User: What surface does the binder cover on this target, a DUF4375 domain-containing protein from Bifidobacterium? The binder is an 82-residue minibinder.

Target sequence: MLKIEKTLKELRDLQNTLHELGIEMSIKDADAETKSDYEDAAMTIDVYEPCRCFAWVGMDGVIHMRWNSYPDAFAWFRMNLLLDLARGYMLKADNITKSWTHLRRDLDGQADEMPLPDKLAGRKAEYEDAANRLRDLIKADPIAMDLSPYECERLERFLRDPQKERLLEYDPDDPFYRNMFNRSLIDRDGLTELGRKAMERYVASA

Starting binder sequence: MRRRRREEFIEAKIAEALDAFELFIEAFEEERGGEPISDEEFDRLAGFFKYDYDDDDDEFREYLYQAIDEILRRRRRRRRRR

Computed backbone of the complex, before any changes:
């Protein structure tokens, strides 16, 4: 089986998985505009909701997304796409609260955080539920526990910090903490049991 | 490139912002026990979306401004025709 055929089979399986979650991922022949930017592109992958994700498959069957290529690691492409989509829903949920608070501050001088009206709270909860379903898929994949050396060093620093709960509260939009949270390796209480096992696994492989 | 793909990106972001605009209208109506948003509240909400809706993309902001402004013009025409 050609490598591109194996890649497309894995993409179709992912497409079906995302469809069951209400996420439409298109897989199409690369058009002339794409080939102008990436001359060896054979296929494009697009998601528009919950956020814009774009990837392309080369004639050699290698997937590319942003600045990364995945020559031997479809599982990491899948993982990074799921993380991006979970982030997309989390940002949509957060934007409801930020925008409503900003608007009410501008209109009536509200300085304190206000409870969301029921319609906004409901929409926010829908986005949070969607993000949690993606987090369940991420958690179920064993590679979520595969730490890079940088990630392990960063988690060790976090654990040694006497104000680690404050770090999570202070910088909730830090890409590292968001990644670890969506992989279920940390939560608001600190390192999870999966996070502990991931660090032990990394040390054992050294 | 990228003109068609960028247009699709901007169209998706506009649709999301306009959905949020309508959702905020519904939130005002909820606070008022189901009564329609007032013209003053509507004009303020529209101004917020035209100038203050948080997004980093200048092209998106310009298109959103135009979309909201068209909604305002259509609403003002309906009020004058009563």
């Amino acid at each position: 089986m050609l490598k591109i055929e194996k890649t497309l089979k894995e993409l179709r399986d992912l497409q079906n998985t995302l469809h069951e979650l209400g996420i439409e991922m298109s897989i199409k022949d690369a058009d002339a505009e794409t080939k102008s930017d990436y001359e060896d592109a054979a296929m494009t992958i697009d998601v528009y909701e919950p956020c814009r994700c774009f990837a392309w498959v080369g004639m050699d069957g290698v997937i590319h997304m942003r600045w990364n290529s995945y020559p031997d690691a479809f599982a990491w492409f899948r993982m990074n796409l799921l993380l991006d989509l979970a982030r997309g829903y989390m940002l949509k949920a957060d934007n409801i609260t930020k925008s409503w608070t900003h608007l009410r501050r501008d209109l009536d001088g509200q300085a304190d955080e206000m409870p969301l009206p029921d319609k906004l709270a409901g929409r926010k909860a829908e986005y949070e539920d969607a993000a949690n379903r993606l987090r369940d898929l991420i958690k179920a994949d064993p590679i979520a526990m595969d730490l890079s050396p940088y990630e392990c060093e960063r988690l060790e620093r976090f654990l040694r910090d006497p104000q680690k709960e404050r770090l999570l509260e202070y910088d909730p939009d830090d890409p590292f903490y968001r990644n670890m949270f969506n992989r279920s390796l940390i939560d608001r209480d600190g390192l999870t049991e999966l996070g502990r096992k991931a660090m032990e696994r990394y040390v054992a492989s050294a | 490139m990228r003109r068609r793909r960028r247009e699709e990106f901007i169209e998706a972001k506009i649709a999301e912002a306009l959905d949020a605009f309508e959702l905020f209208i519904e939130a005002f109506e909820e606070e008022r026990g189901g009564e329609p948003i007032s013209d003053e509240e509507f004009d303020r909400l529209a101004g917020f979306f035209k100038y203050d809706y948080d997004d980093d993309d200048d092209e998106f902001r310009e298109y959103l401004y135009q979309a909201i402004d068209e909604i305002l013009r259509r609403r003002r025409r309906r009020r004058r025709r009563r």

Model: The site spans a helical face of the target, from Lys92 to Asp108 and Pro117 to Tyr127, and a neighbouring patch that includes Lys28, Glu33, Asp46, Tyr48 and Arg52. All structures and outcomes here come from a structural model, so they are plausible predictions that no experiment has checked.

User: The starting binder has no reliable placement on the target, so its residues have no known partners. Could p.Arg3Asn/p.Glu8Ile/p.Asp19Tyr/p.Tyr53Ser, spread over both binder helices, give it a tighter hold?

Model: No, the predicted hold is looser. The placement stays uncertain, so no contact explains the loss. The start remains the parent sequence, the best so far, on which each new design builds.

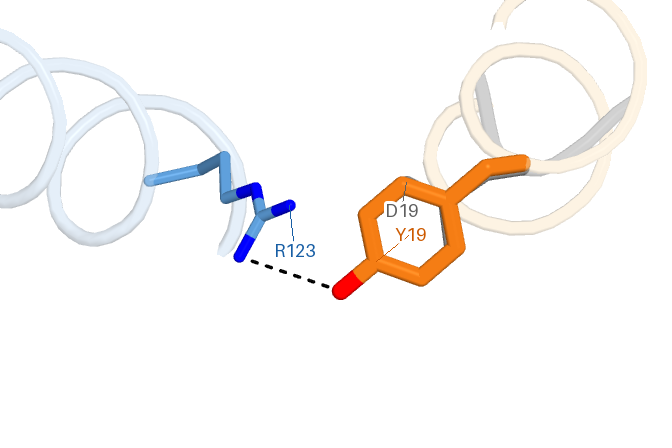
Binder substitution p.Asp19Tyr near target Arg123, with the old side chain gray, the new one orange and target residues blue. Dashes in these pictures mark polar contacts in a single prediction; the description keeps to bonds found in a majority of the models.

User: How would p.Leu45Pro, in the binder's second helix, change engagement?

Model: It weakens predicted engagement and is dropped. There is still no dependable pose, but proline lacks a backbone amide hydrogen and may disrupt the helix.

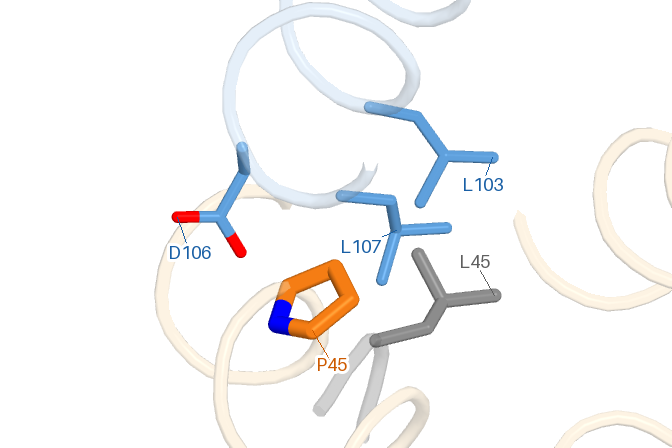
Substitution p.Leu45Pro near target Leu103, Asp106 and Leu107, with the old binder laid onto the new pose.

User: Does the binder attach better after p.Phe24Leu/p.Glu31Lys, both in its first helix?

Model: No, it is predicted to attach less well. With no settled pose, neither the lost ring nor the reversed charge can be singled out, and both are discarded.

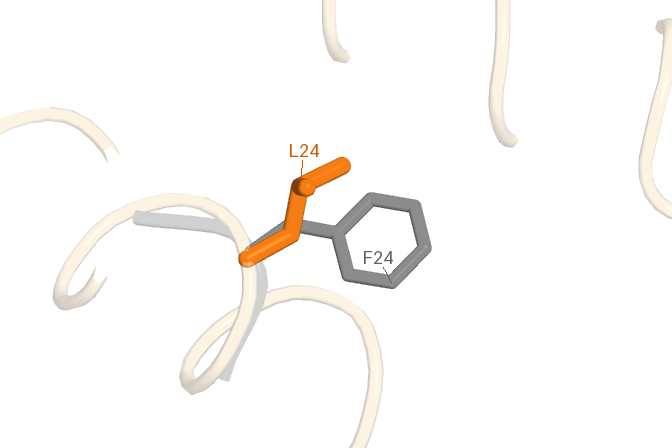
Substitution p.Phe24Leu, with the old binder laid onto the new pose and no target residue close enough to draw.

User: What's p.Arg3Tyr/p.Glu26Thr/p.Glu30Arg/p.Tyr53Leu, again across both helices, likely to do to binding?

Model: Likely diminish it. The first helix loses acidic side chains, but the model cannot place this design well enough to say whether that matters. The parent sequence stays.

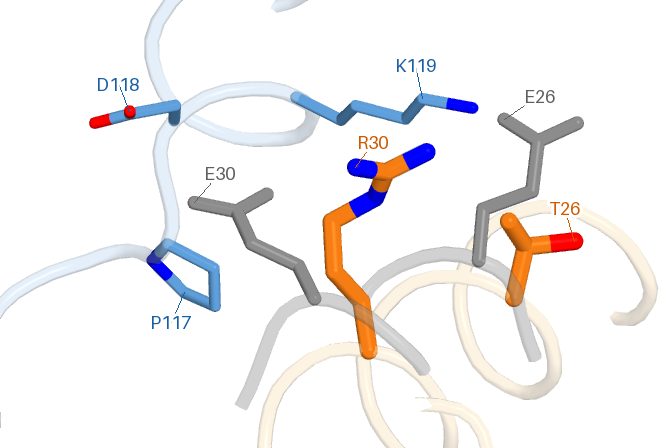
Substitutions p.Glu30Arg and p.Glu26Thr near target Pro117, Asp118 and Lys119.

User: Could p.Glu16Asn, midway along the first helix, tighten the hold?

Model: No, the modelled hold stays similar. Swapping this acid for a neutral amide leaves the placement unresolved, and it is not kept.

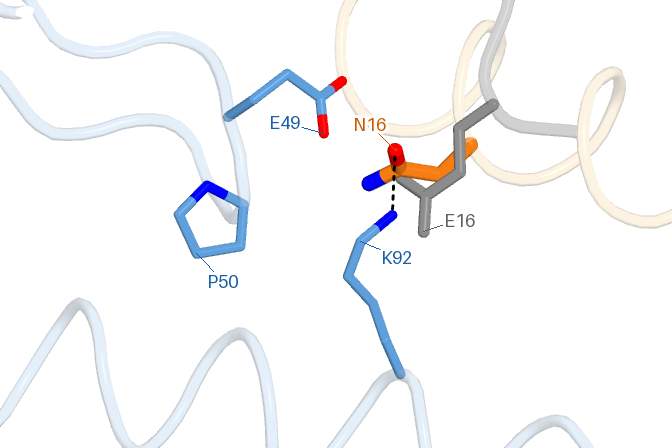
Substitution p.Glu16Asn near target Glu49, Pro50 and Lys92.

User: How would p.Arg4Phe, near the start of that helix, change engagement?

Model: Predicted engagement weakens, so the arginine stays. A hydrophobic ring replaces a positive charge, but no trustworthy contacts show why that hurts.

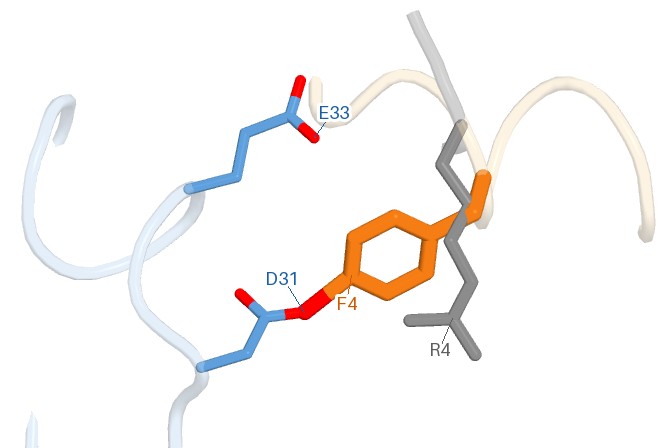
Substitution p.Arg4Phe near target Asp31 and Glu33.

User: Is attachment better after p.Arg4Tyr/p.Glu8Lys/p.Leu23Phe/p.Phe28Met, all in the first helix?

Model: No, it is computed to be poorer, and the design is set aside. It repeats an aromatic at binder position 4, but the other changes and the uncertain pose obscure the cause.

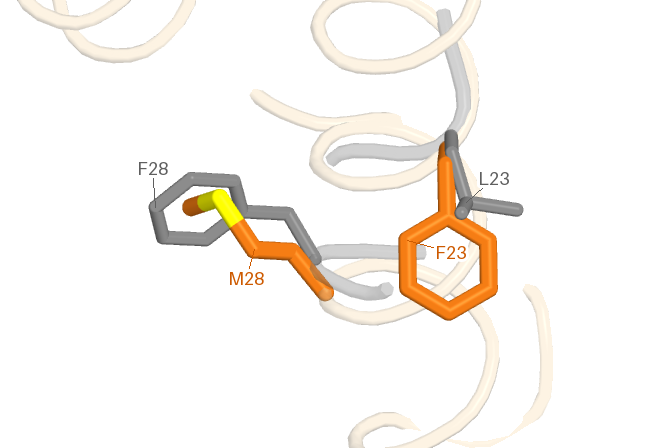
Substitutions p.Phe28Met and p.Leu23Phe, with the old binder laid onto the new pose and no target residue close enough to draw.

User: What's p.Arg5Ser/p.Leu23Ile/p.Glu30Ala/p.Arg44Glu, involving both helices, likely to do?

Model: Likely reduce binding. Again there is no firm placement to explain the result, and nothing is carried forward.

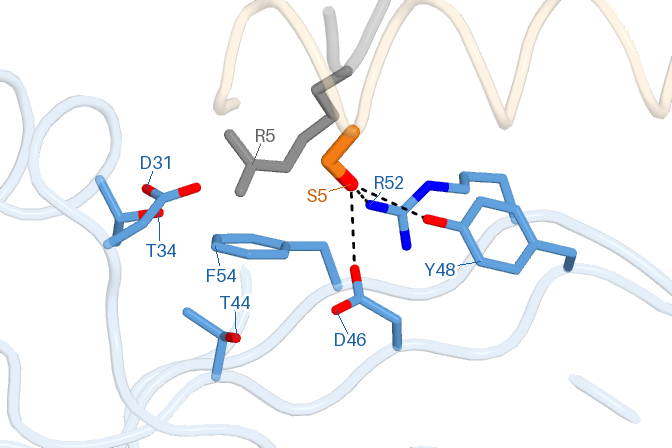
Substitution p.Arg5Ser near target Thr34, Asp46, Tyr48 and Phe54.

User: Could p.Arg5Trp/p.Glu8Gln/p.Glu16Thr/p.Glu26Lys, along the first helix, give a tighter hold?

Model: No, a looser one is expected. The helix becomes less acidic and gains a bulky ring, yet finds no clear position on the target. The parent sequence is unchanged.

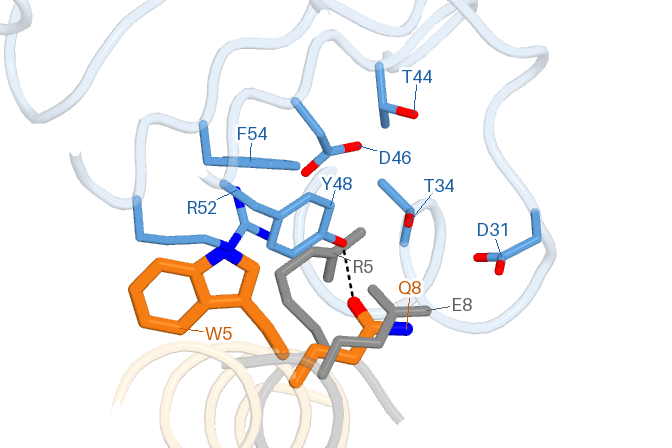
Substitutions p.Arg5Trp and p.Glu8Gln near target Asp46, Tyr48, Arg52 and Phe54.

User: How would p.Phe9Tyr/p.Phe24Tyr/p.Phe42Leu/p.Asp52Leu change engagement? The tyrosines go in the first helix and the leucines in the second.

Model: It strengthens predicted engagement and becomes the parent sequence, now with a credible pose. Binder Tyr9 rests against target Arg52. Binder Tyr24 hydrogen-bonds to the backbone of target Ile96 and lies against Ser99, Trp100 and Leu120. Binder Leu52 grazes target Ser99, while binder Leu42 has no lasting contact. Tyrosine's ring and hydroxyl may suit this partly hydrophobic face, as may removing a nearby charge, but no substitution is tested alone.

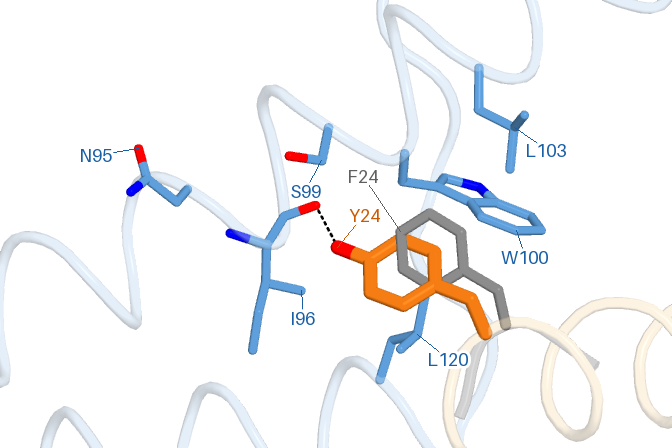
Substitution p.Phe24Tyr among target Ile96, Ser99, Trp100, Leu103 and Leu120.

User: Binder Glu8 forms a salt bridge with target Lys28 and hydrogen-bonds to and rests on Tyr48, though it is close to the acidic Asp46. Binder Leu23 leans on target Leu120 and Arg123. Does p.Glu8Met/p.Leu23Glu attach better?

Model: No, it is predicted to attach far less well and is rejected. The pose becomes unreliable. Methionine cannot keep the salt bridge, and glutamate puts a charge where a hydrophobic side chain fits, so either could be responsible.

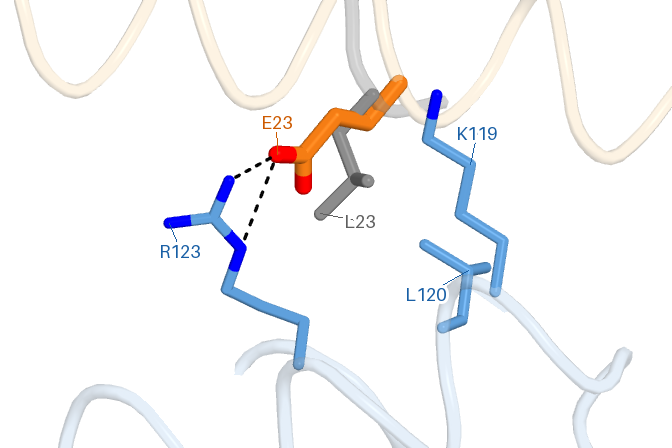
Substitution p.Leu23Glu near target Lys119, Leu120 and Arg123.

User: Binder Arg2, in the opening loop, touches target Glu33 and forms a salt bridge with Asp37. What's p.Arg2Thr likely to do?

Model: Likely enhance binding, and it joins the parent sequence. Thr2 gives up the salt bridge but sits against target Glu33 and Thr34. Binder Arg5 now nestles against target Asp46, although binder Glu41 approaches the like-charged target Asp108. A compact residue may let this end settle more closely.

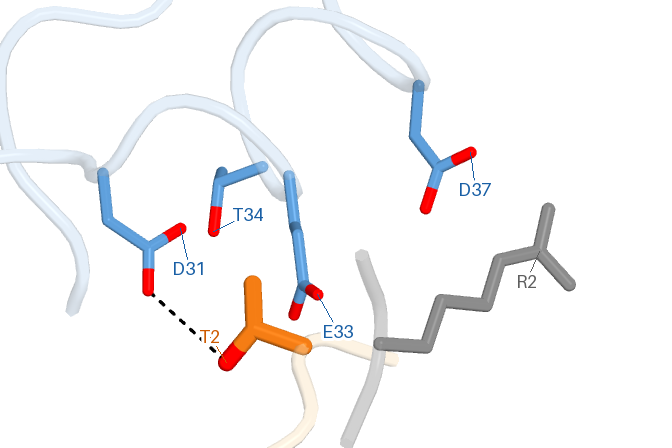
Substitution p.Arg2Thr near target Glu33, Thr34 and Asp37.

User: Binder Tyr9 lies against target Tyr48 and Arg52, binder Leu23 against target Leu120 and Arg123, and binder Glu26 against target Lys119. Binder Leu52 just brushes target Ser99. Could p.Tyr9Phe/p.Leu23Phe/p.Glu26Leu/p.Leu52Tyr tighten the hold?

Model: No, the predicted hold is much looser, and the design is dropped. The model can no longer place the binder with confidence. Larger rings at binder positions 23 and 52 may crowd the interface, while the lost hydroxyl or the lost acid beside target Lys119 could also contribute.

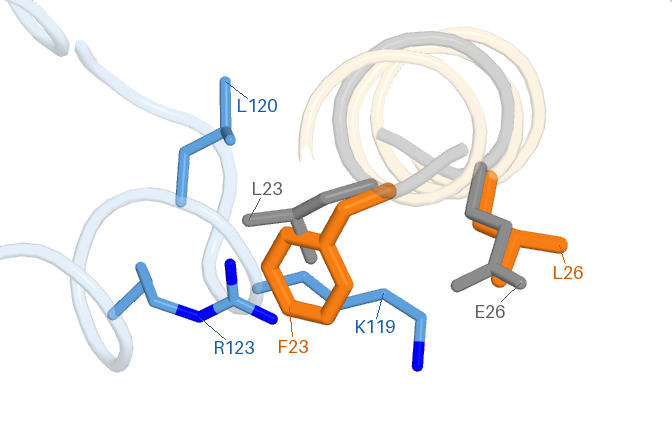
Substitutions p.Leu23Phe and p.Glu26Leu near target Lys119, Leu120 and Arg123.

User: Binder Arg5 forms a salt bridge with target Asp46, hydrogen-bonds to Thr34 and, through backbone, to Tyr48, and touches Phe54, but is near the positive Arg52. Binder Glu29 has no stable partner. How would p.Arg5Gln/p.Glu29Ile change engagement?

Model: It strengthens modelled engagement, and both are kept. Gln5 hydrogen-bonds to target Asp46 and lies against it and Phe54. Ile29 stays off the target. Contact with target Trp100 passes from binder Phe28 to binder Glu31. Glutamine may help by pairing with the acid without repelling target Arg52, though an indirect effect of Ile29 is possible.

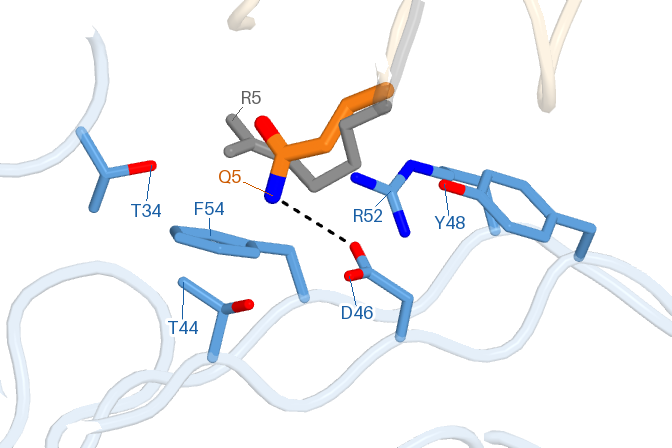
Substitution p.Arg5Gln among target Thr34, Asp46, Tyr48, Arg52 and Phe54.

User: Binder Glu31 touches target Trp100 and forms a salt bridge with Arg104. Binder Phe48, in the second helix, presses on target His102 and Leu103. Is attachment better after p.Glu31Pro/p.Phe48Asn?

Model: No, it is predicted to be far worse, so the parent sequence stays. No dependable pose remains. Proline may distort the first helix where it meets the target, but the asparagine's part cannot be separated.

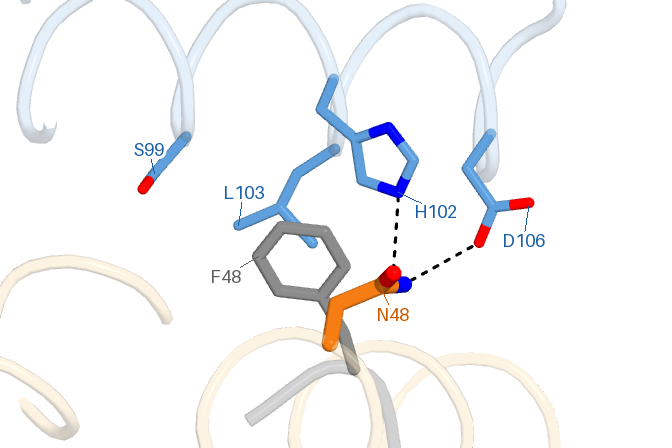
Substitution p.Phe48Asn near target Ser99, His102, Leu103 and Asp106.

User: Binder Glu16 forms a salt bridge with target Lys92 but sits near the acidic Glu49, and binder Phe48 still rests on target His102 and Leu103. What's p.Glu16His/p.Phe48Ser likely to do?

Model: Likely enhance binding, giving a new parent sequence. His16 touches and hydrogen-bonds to target Lys92 without the repulsion from Glu49. Ser48 does the same with target Asp106.

The interface also shifts. Binder Tyr24 leaves target Ile96 and Trp100 and gains Leu103, binder Ala27 replaces Glu31 against target Trp100, and binder Arg44 hydrogen-bonds to the backbone of target Leu107. Either substitution may drive the gain. Since the ring at binder position 48 is dispensable here, proline looks the likelier cause of the previous loss.

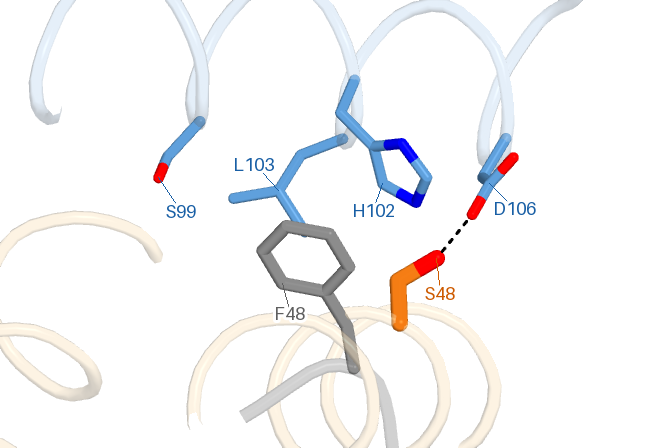
Substitution p.Phe48Ser near target Ser99, His102, Leu103 and Asp106.

User: Binder Leu18, in the first helix, makes no consistent target contact. Could p.Leu18Ile tighten the hold?

Model: Yes, a tighter hold is predicted, and it is kept. Ile18 also stays clear of the target. Binder Glu30 gains contact with target Pro117, while binder His16 stops pressing on target Lys92 and binder Arg44 loses its hydrogen bond to target Leu107. The contacts do not clearly explain the gain, which may reflect a small shift of the helix.

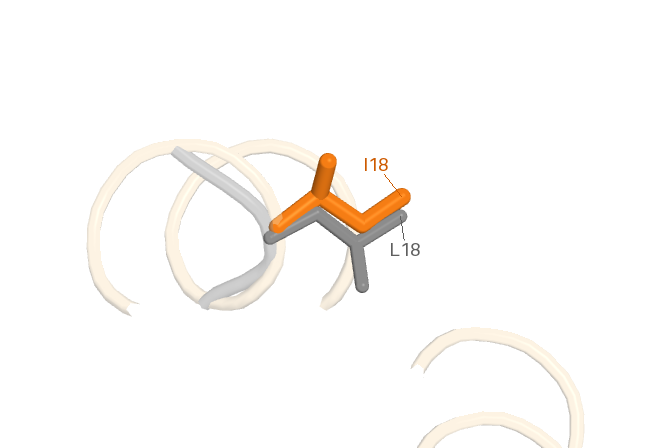
Substitution p.Leu18Ile, with no target residue close enough to draw.

User: Binder Glu7 has no regular partner, and binder Glu31 retains its salt bridge with target Arg104. How would p.Glu7Lys/p.Glu31Thr change engagement?

Model: It strengthens predicted engagement, and both are adopted. Lys7 makes no persistent contact, while Thr31 trades the salt bridge for contact with target Trp100. Binder Phe28 settles against target Leu103 and Arg104, and binder Arg32 forms a salt bridge with target Asp108. The shorter threonine may allow a closer fit, though Lys7 could contribute through overall charge.

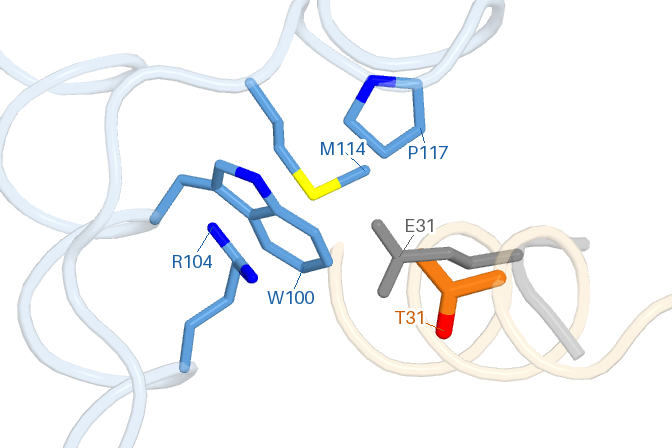
Substitution p.Glu31Thr near target Trp100, Arg104, Met114 and Pro117.

User: Which design is best overall?

Model: This last one, which has a confidently modelled interface and is predicted to bind far better than the start.

Final binder sequence: MTRRQRKEYIEAKIAHAIDAFELYIEAFIETRGGEPISDEELDRLAGSFKYLYDDDDDEFREYLYQAIDEILRRRRRRRRRR

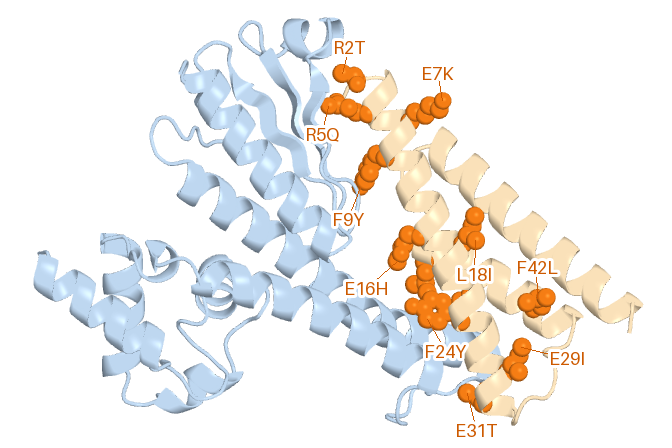
The whole final complex, with the target pale blue, the binder pale orange and side chains that differ from the start as orange spheres.

User: What does this target want from a binder?

Model: The predictions favor hydrophobic cover for target Trp100, Leu103, Leu107 and Leu120. The binder supplies it with aromatic Tyr24 and Phe28, leucines at 23, 45 and 52, and compact Ala27 and Thr31.

Around that core they favor matched polar groups. Binder Glu8, Asp19 and Arg32 form salt bridges with target Lys28, Arg123 and Asp108, respectively. Binder Gln5, His16 and Ser48 hydrogen-bond to target Asp46, Lys92 and Asp106. Binder Tyr9 covers target Tyr48 and Arg52, and a small Thr2 fits beside target Glu33.

The predictions disfavor proline in either binder helix and, more tentatively, an aromatic at position 4, a charge or ring at 23, and losing the acid at 8. Much of this evidence comes from combined substitutions or uncertain poses. Salt bridges need not all be preserved, since designs that give them up at binder positions 2, 5, 16 and 31 are predicted to bind better.